Mutations in a minibinder against ribosomal protein S7

The surface covered by this binder is a largely helical face of ribosomal protein S7 from Eustigmatales, where exposed hydrophobic side chains lie among lysines and arginines. The binder is a helical protein of 67 residues. All structures and outcomes here were computed, so any statement about binding is a prediction with no experiment behind it.

Target sequence: MKDKNITKHKIYSEREELVYKNLSTLVNKFVNQYMKKGKKEKAQSIFRQSVLKINLKGEKKGFLIFLKALKNVRPLVHTKNSRRGGATYQIPVPLSINRSFFLAIKILVDYARKKKGCFVDNLNFTLIEAANNKGECVKKREDLHNKVFKNKNLKN

Starting binder: PLSEEDQQFLKDQLKNLRKLVKAYSDSKDARRILKKIEQAKKDQDVELFFDNVIELYELKIDVEEAQ

At the start, the binder's first helix reached the target's Ile97 and Asn22, and the following loop met Arg15. Its third helix ran from the target's Phe101 past Lys71, Lys68 and Leu67 toward Val19. Each trial was made from the running best and compared with it.

Trial 1 mutated the binder's Glu58 to Lys and left the score essentially unchanged. This third-helix glutamate had touched the target's Leu64 and formed a salt bridge with Lys68. Lysine kept the Leu64 contact but put a positive charge near Lys68, which suggests the bridge contributed little. The starting design remained the running best.

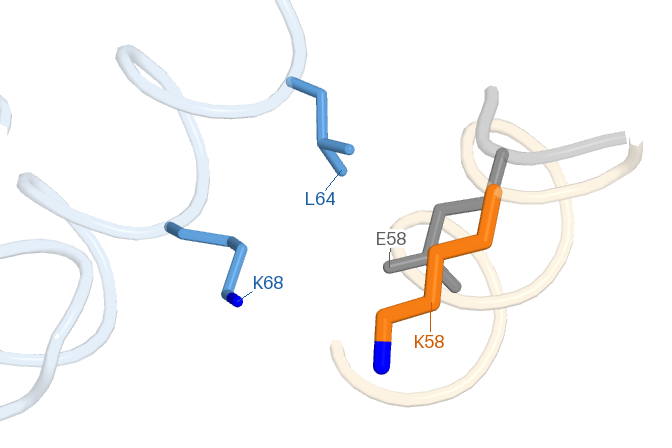
Glu58 to Lys is shown beside the target's Leu64 and Lys68, with the old side chain gray, the new one orange and target residues blue. Here and below, any dashes link polar atoms that lie close in one sampled model; only those that persist from model to model count as bonds in the text.

Trial 2 combined Leu10 to Phe with Glu64 to Asp in the binder and was far inferior by the score. Leu10, in the first helix, had rested on the target's Ile97, while Glu64, in the third, had paired with Lys2. The variant had no reliable pose, and either the bulkier ring or the shorter acid could have been responsible.

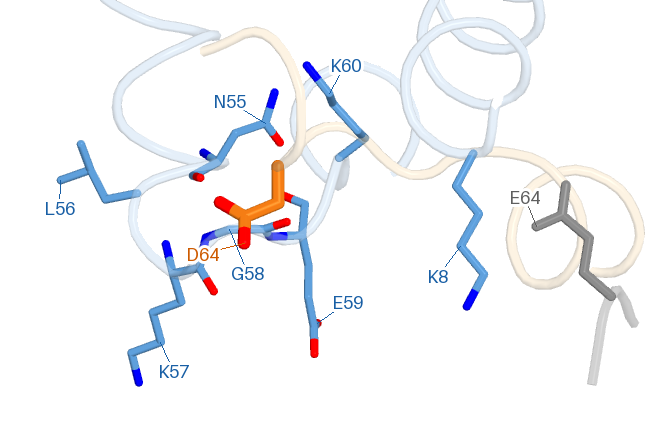
Glu64 to Asp is overlaid on the earlier pose, near the target's Lys8 and Asn55 through Lys60.

In trial 3, mutating the binder's Tyr57 to Asp gave a far inferior score. From the third helix, the tyrosine had covered the target's Val19, Leu23 and Leu67 and hydrogen-bonded to Asn22. A small, charged residue probably could not fill that hydrophobic patch, and no dependable binding position emerged.

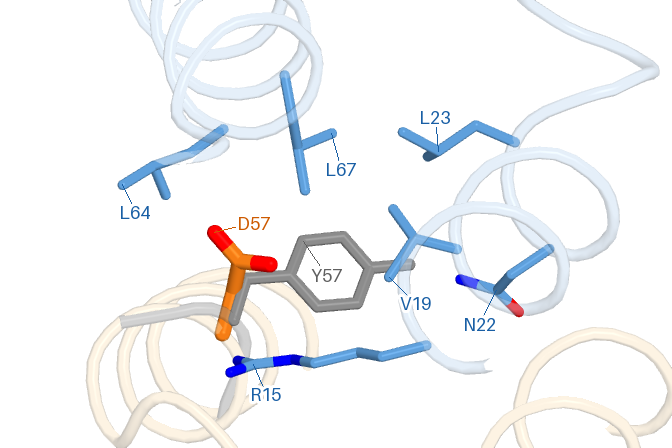
Tyr57 to Asp is overlaid on the earlier pose among the target's Val19, Asn22, Leu23 and Leu67.

The binder's Tyr24 to Arg and Ile61 to Val, together in trial 4, scored as far inferior. Both original residues had leaned on the target's Arg15, with the loop residue Tyr24 also hydrogen-bonding to its backbone. Arg24 now faced that like charge, and Val61 met the target's Lys61 instead. The salt bridge from binder Glu47 to target Lys71 also disappeared. Repulsion is a plausible cause, though the mutations were not separated.

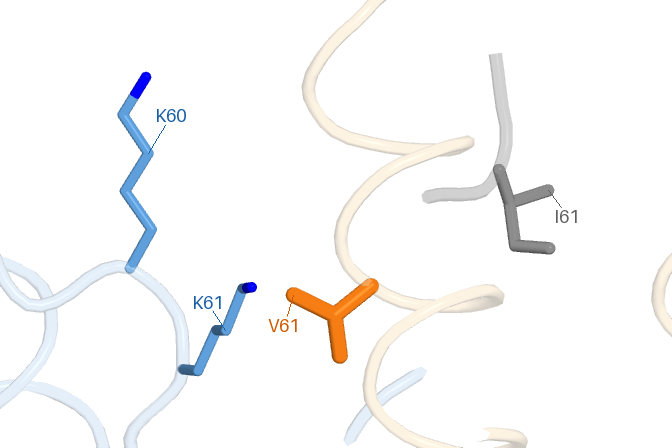
Ile61 to Val appears by the target's Lys60 and Lys61, with the old binder laid onto the new pose.

Trial 5, the binder's Glu64 to Leu, was plainly inferior by the score. The salt bridge to the target's Lys2 vanished, and leucine found no lasting partner. The binder's Leu20, Glu47 and Ile61 also lost contacts with the target's Val19, Lys71 and Arg15, respectively. In this pose, the added hydrophobic surface apparently had nothing to settle against.

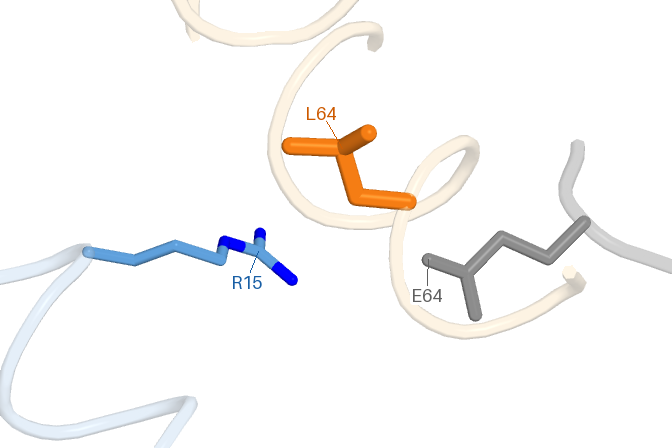
Glu64 to Leu appears near the target's Arg15, with the old binder laid onto the new pose.

With the binder's Gln13 to Asp, trial 6 came out far inferior by the score. This first-helix glutamine had hydrogen-bonded to both the side chain and backbone of the target's Asn22. Aspartate is shorter and lacks the amide's hydrogen-bond donor, which may explain why the complex could no longer be placed with confidence.

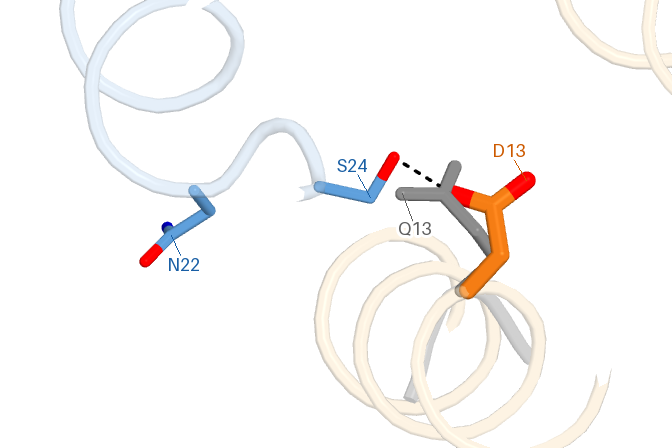
Gln13 to Asp is shown with the target's Asn22 and Ser24.

Trial 7 paired the binder's Phe9 to Ser with Glu58 to Trp, for a far inferior score and an uncertain pose. Serine removed a first-helix ring that had lain on the target's Ile97, while tryptophan put bulk where glutamate had met Leu64 and Lys68. Losing that salt bridge had been tolerated in trial 1, so the missing ring or the added bulk seems the likelier cause.

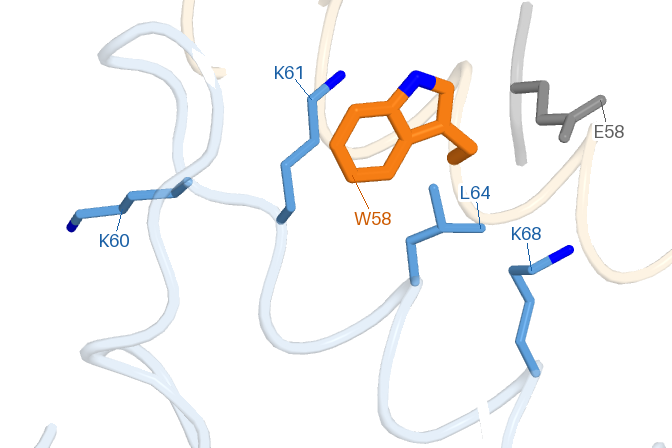
Glu58 to Trp is shown with the target's Lys60, Lys61, Leu64 and Lys68.

Mutating the binder's Asp6 to Phe and Tyr57 to Lys made trial 8 far inferior by the score. Asp6, early in the first helix, had touched the target's Ser96 and Ile97 and hydrogen-bonded to the Ile97 backbone. Phenylalanine's side chain cannot make that bond, and lysine brought charge to the hydrophobic patch around the target's Leu23. Either might account for the lack of a credible pose.

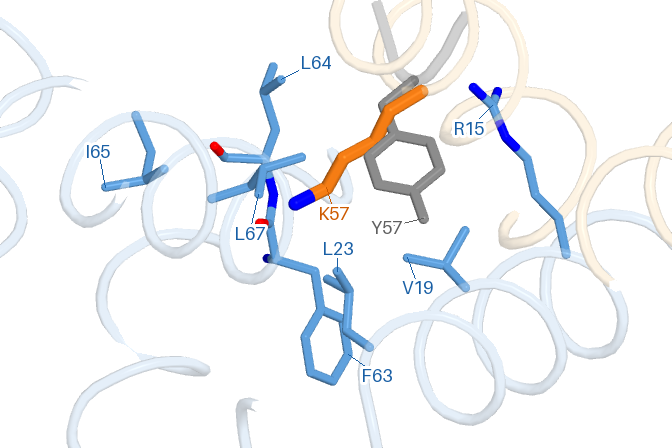
Tyr57 to Lys is overlaid on the earlier pose near the target's Val19, Leu23 and Leu67.

Trial 9 made the single binder mutation Asp6 to Ala, and its score was far inferior. No trustworthy pose remained. Alanine adds no bulk, so the likely problem was losing the polar group that held the target's Ile97 backbone, along with the contact at Ser96.

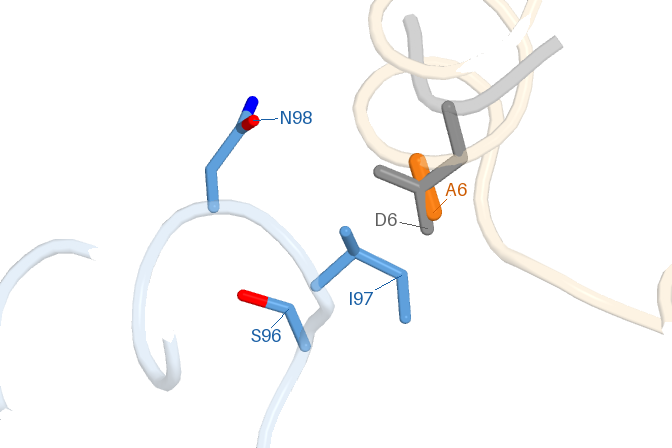
Asp6 to Ala is shown beside the target's Ser96, Ile97 and Asn98.

Trial 10 joined the binder's Tyr24 to Phe with Lys60 to Leu and was plainly superior by the score. Phe24 gave up the hydrogen bond to the target's Arg15 backbone but lay against both Arg15 and Val19. Position 60, in the third helix, had no persistent contact before or after. The binder shifted: its Asp26 formed a salt bridge with the target's Arg15, its Phe50 reached Ile97, and its Glu47 and Phe50 left Lys71. Neither mutation can take sole credit, and both were carried into the new running best.

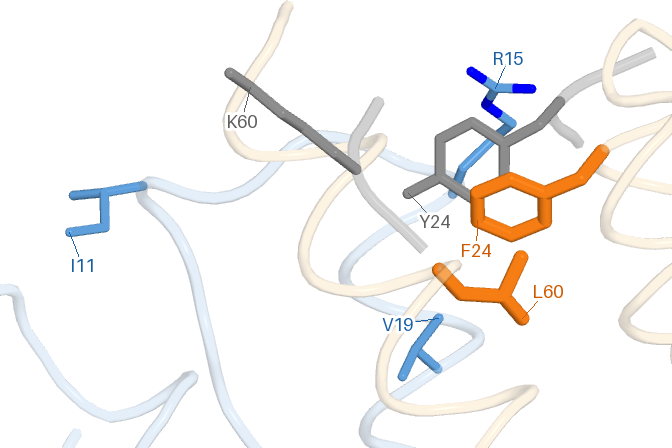
Tyr24 to Phe and Lys60 to Leu are shown with the target's Ile11, Arg15 and Val19.

The binder's Tyr57 to Phe and Ile61 to Trp proved far inferior by the score in trial 11. Tyr57 had been covering the target's Val19, Leu23 and Leu67, and Ile61 now lay against the target's Lys60. The variant had no convincing pose. Tryptophan may have crowded the interface, but the tyrosine hydroxyl could also have mattered.

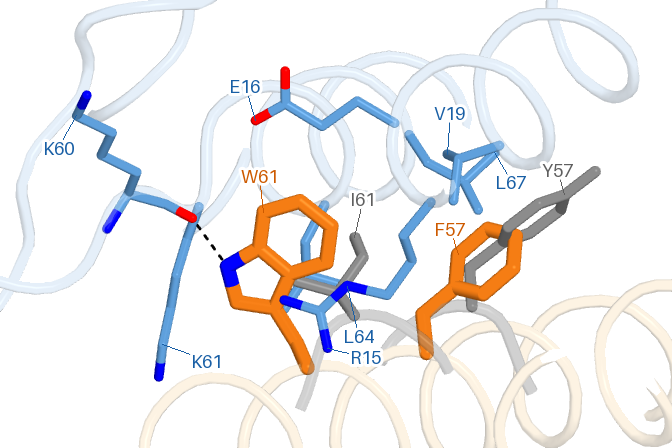
Tyr57 to Phe and Ile61 to Trp are shown near the target's Val19, Lys60, Lys61 and Leu67.

In trial 12, the binder's Phe50 to Ser and Leu60 to Ser produced a far inferior score, again without a reliable pose. Phe50, in the third helix, had spanned the target's Ile97 and Phe101, a surface too broad for serine to cover. Leu60 had no regular target partner, though its replacement could have weakened the binder's own helix.

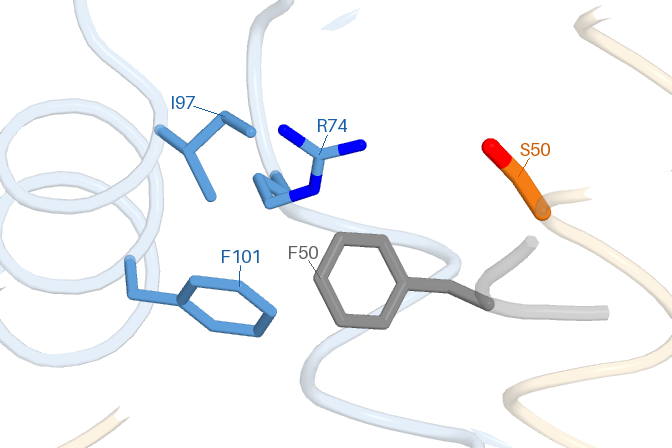
Phe50 to Ser is overlaid on the earlier pose beside the target's Arg74, Ile97 and Phe101.

Trial 13 mutated the binder's Glu64 to Ile, which was plainly superior by the score. In the shifted pose, glutamate had paired with the target's Arg15 but also sat near the like-charged Glu16. Isoleucine removed that conflict and nestled against Glu16 and Val19. The binder's Phe9 gained the target's Lys29 and Phe30, and its Glu47 gained a salt bridge to Arg141, although its Tyr57 left Leu67. The contrast with leucine in trial 5 may reflect the changed pose, the side chain's shape, or both. Ile64 joined the running best.

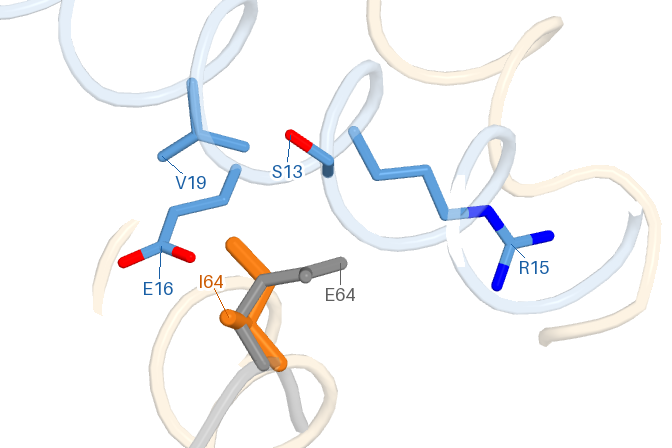
Glu64 to Ile is shown with the target's Ser13, Arg15, Glu16 and Val19.

Together, the binder's Lys11 to Glu and Val63 to Ile left trial 14 about level by the score. Position 11, in the first helix, stayed clear of the target with either charge. In the third helix, Ile63 only grazed the target's Arg15, which valine had not steadily reached. Neither mutation was kept.

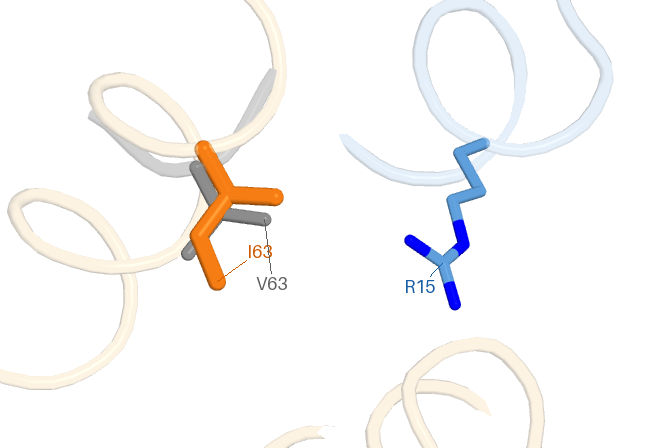
Val63 to Ile is shown near the target's Arg15.

The binder's Asp6 to Ser, in trial 15, was plainly inferior by the score. Serine retained the contact and backbone hydrogen bond with the target's Ile97 but no longer touched Ser96. Its hydroxyl seemed a partial substitute for the carboxylate. The loss was milder than with alanine, although that was tested on an earlier design.

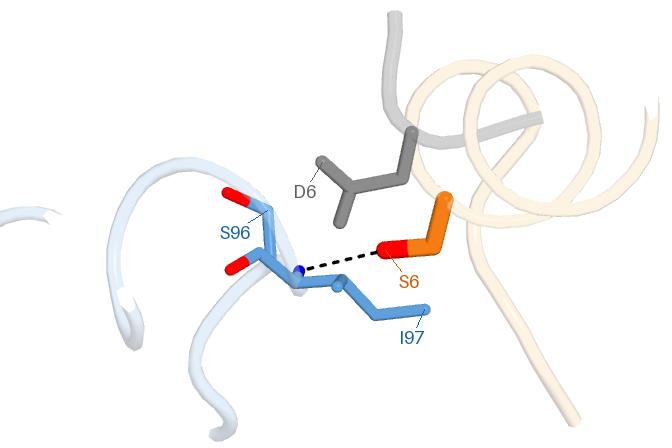
Asp6 to Ser is shown beside the target's Ser96 and Ile97.

Trial 16 brought together the binder's Asp6 to Pro and Leu60 to Phe, with a far inferior score. Leu60 had by now settled on the target's Val19, and phenylalanine kept that contact. Proline lost the hold on the target's Ser96 and Ile97, hydrogen-bonding through its backbone to Asn98 instead. The binder's Phe9 also slid from the target's Phe30 and Ile97 to Phe101. These changes point toward position 6 without isolating it.

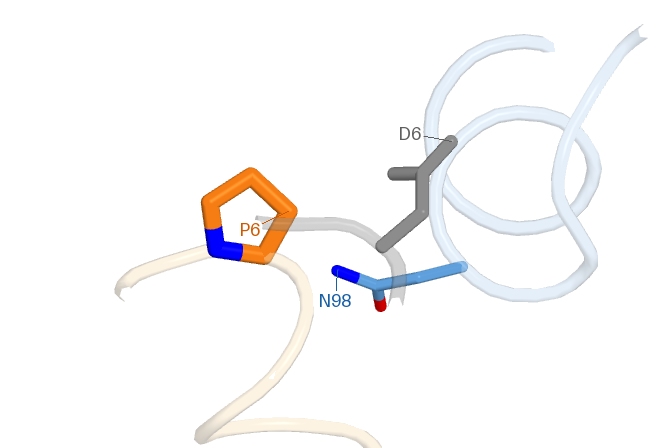
Asp6 to Pro appears by the target's Asn98, with the old binder laid onto the new pose.

For the binder's Asp6 to Leu and Gln13 to Phe in trial 17, the score was far inferior. Leu6 met the target's Asn98 in place of Ser96 and Ile97, while Phe13 rested on Leu26, which glutamine had only brushed. The pose moved, and the binder's Phe9 traded the target's Phe30 and Ile97 for Thr25, Leu26 and Phe101. The new packing apparently did not compensate for what was lost.

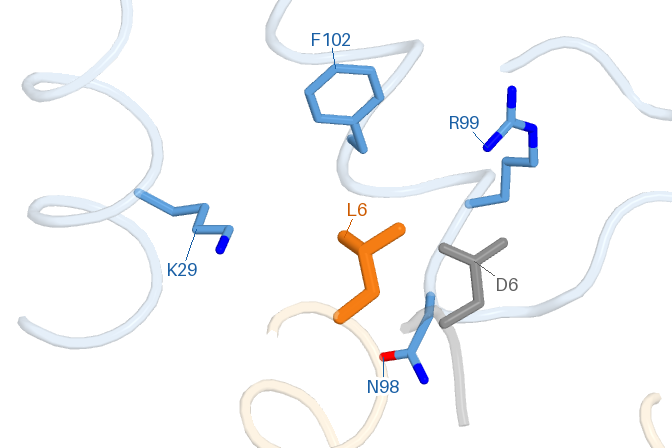
Asp6 to Leu appears near the target's Lys29, Asn98, Arg99 and Phe102, with the old binder laid onto the new pose.

Trial 18, the binder's Ile54 to Val, made no appreciable difference to the score. Both side chains reached from the third helix to the target's Leu67, Lys68 and Lys71, so the extra methyl group seemed dispensable. The running best kept isoleucine.

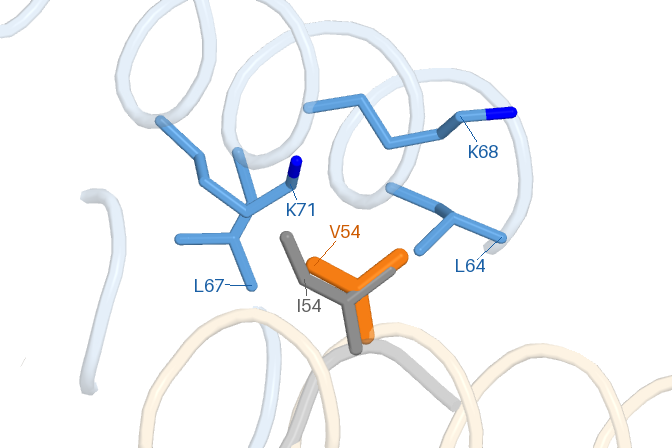
Ile54 to Val is shown with the target's Leu64, Leu67, Lys68 and Lys71.

In trial 19, the binder's Val63 to Ile alone roughly matched the running best by the score. As in trial 14, the longer side chain merely skimmed the target's Arg15, probably too lightly to matter, and it was not adopted.

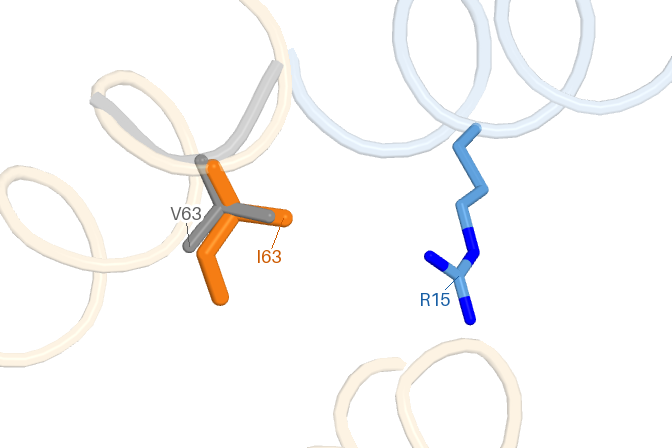
Val63 to Ile is drawn alongside the target's Arg15.

The best design overall came from trial 13 and carried Tyr24 to Phe, Lys60 to Leu and Glu64 to Ile. It was far superior to the starting design by the score, and its interface was predicted with confidence.

Final binder: PLSEEDQQFLKDQLKNLRKLVKAFSDSKDARRILKKIEQAKKDQDVELFFDNVIELYELLIDVIEAQ

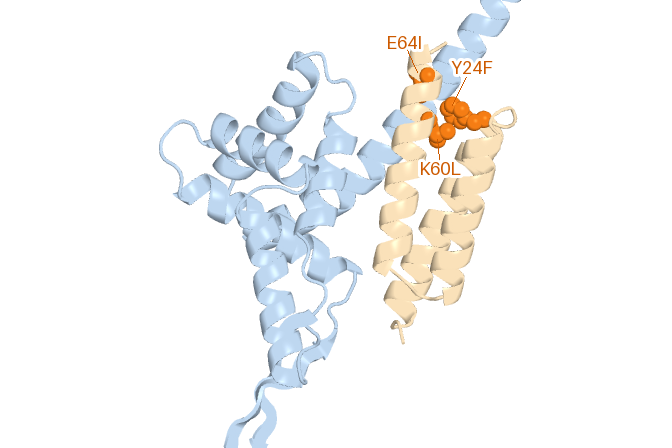
The whole final complex is shown with the target pale blue, the binder pale orange and the side chains that differ from the start as orange spheres.

The predictions favor a binder that covers the hydrophobic patches around the target's Ile97 and Val19. At the first, they favor aspartate at binder position 6 to hold the Ile97 backbone. The binder's Phe9, Leu10, Val46 and Phe50 supplied the surrounding nonpolar cover, though none was tested alone. At the second, they favor Tyr57, with Phe24, Leu60 and Ile64 gathered around the target's Val19. The hydrophobic residue at position 64 helped only as isoleucine in the shifted pose.

Acidic binder residues complemented the basic rim in the final model: Asp26 met the target's Arg15, Glu47 met Lys71, Arg74 and Arg141, and Asp51 met Lys71. Binder positions 11, 54, 58 and 63 tolerated some change without gain. The predictions argue against replacing Asp6, putting aspartate at position 13 or 57, or leaving an acid at position 64 beside the target's Glu16. Less certainly, since these came in paired mutations, they discourage shrinking Phe9 or Phe50, placing tryptophan at position 58 or 61, and facing the target's Arg15 with another positive charge.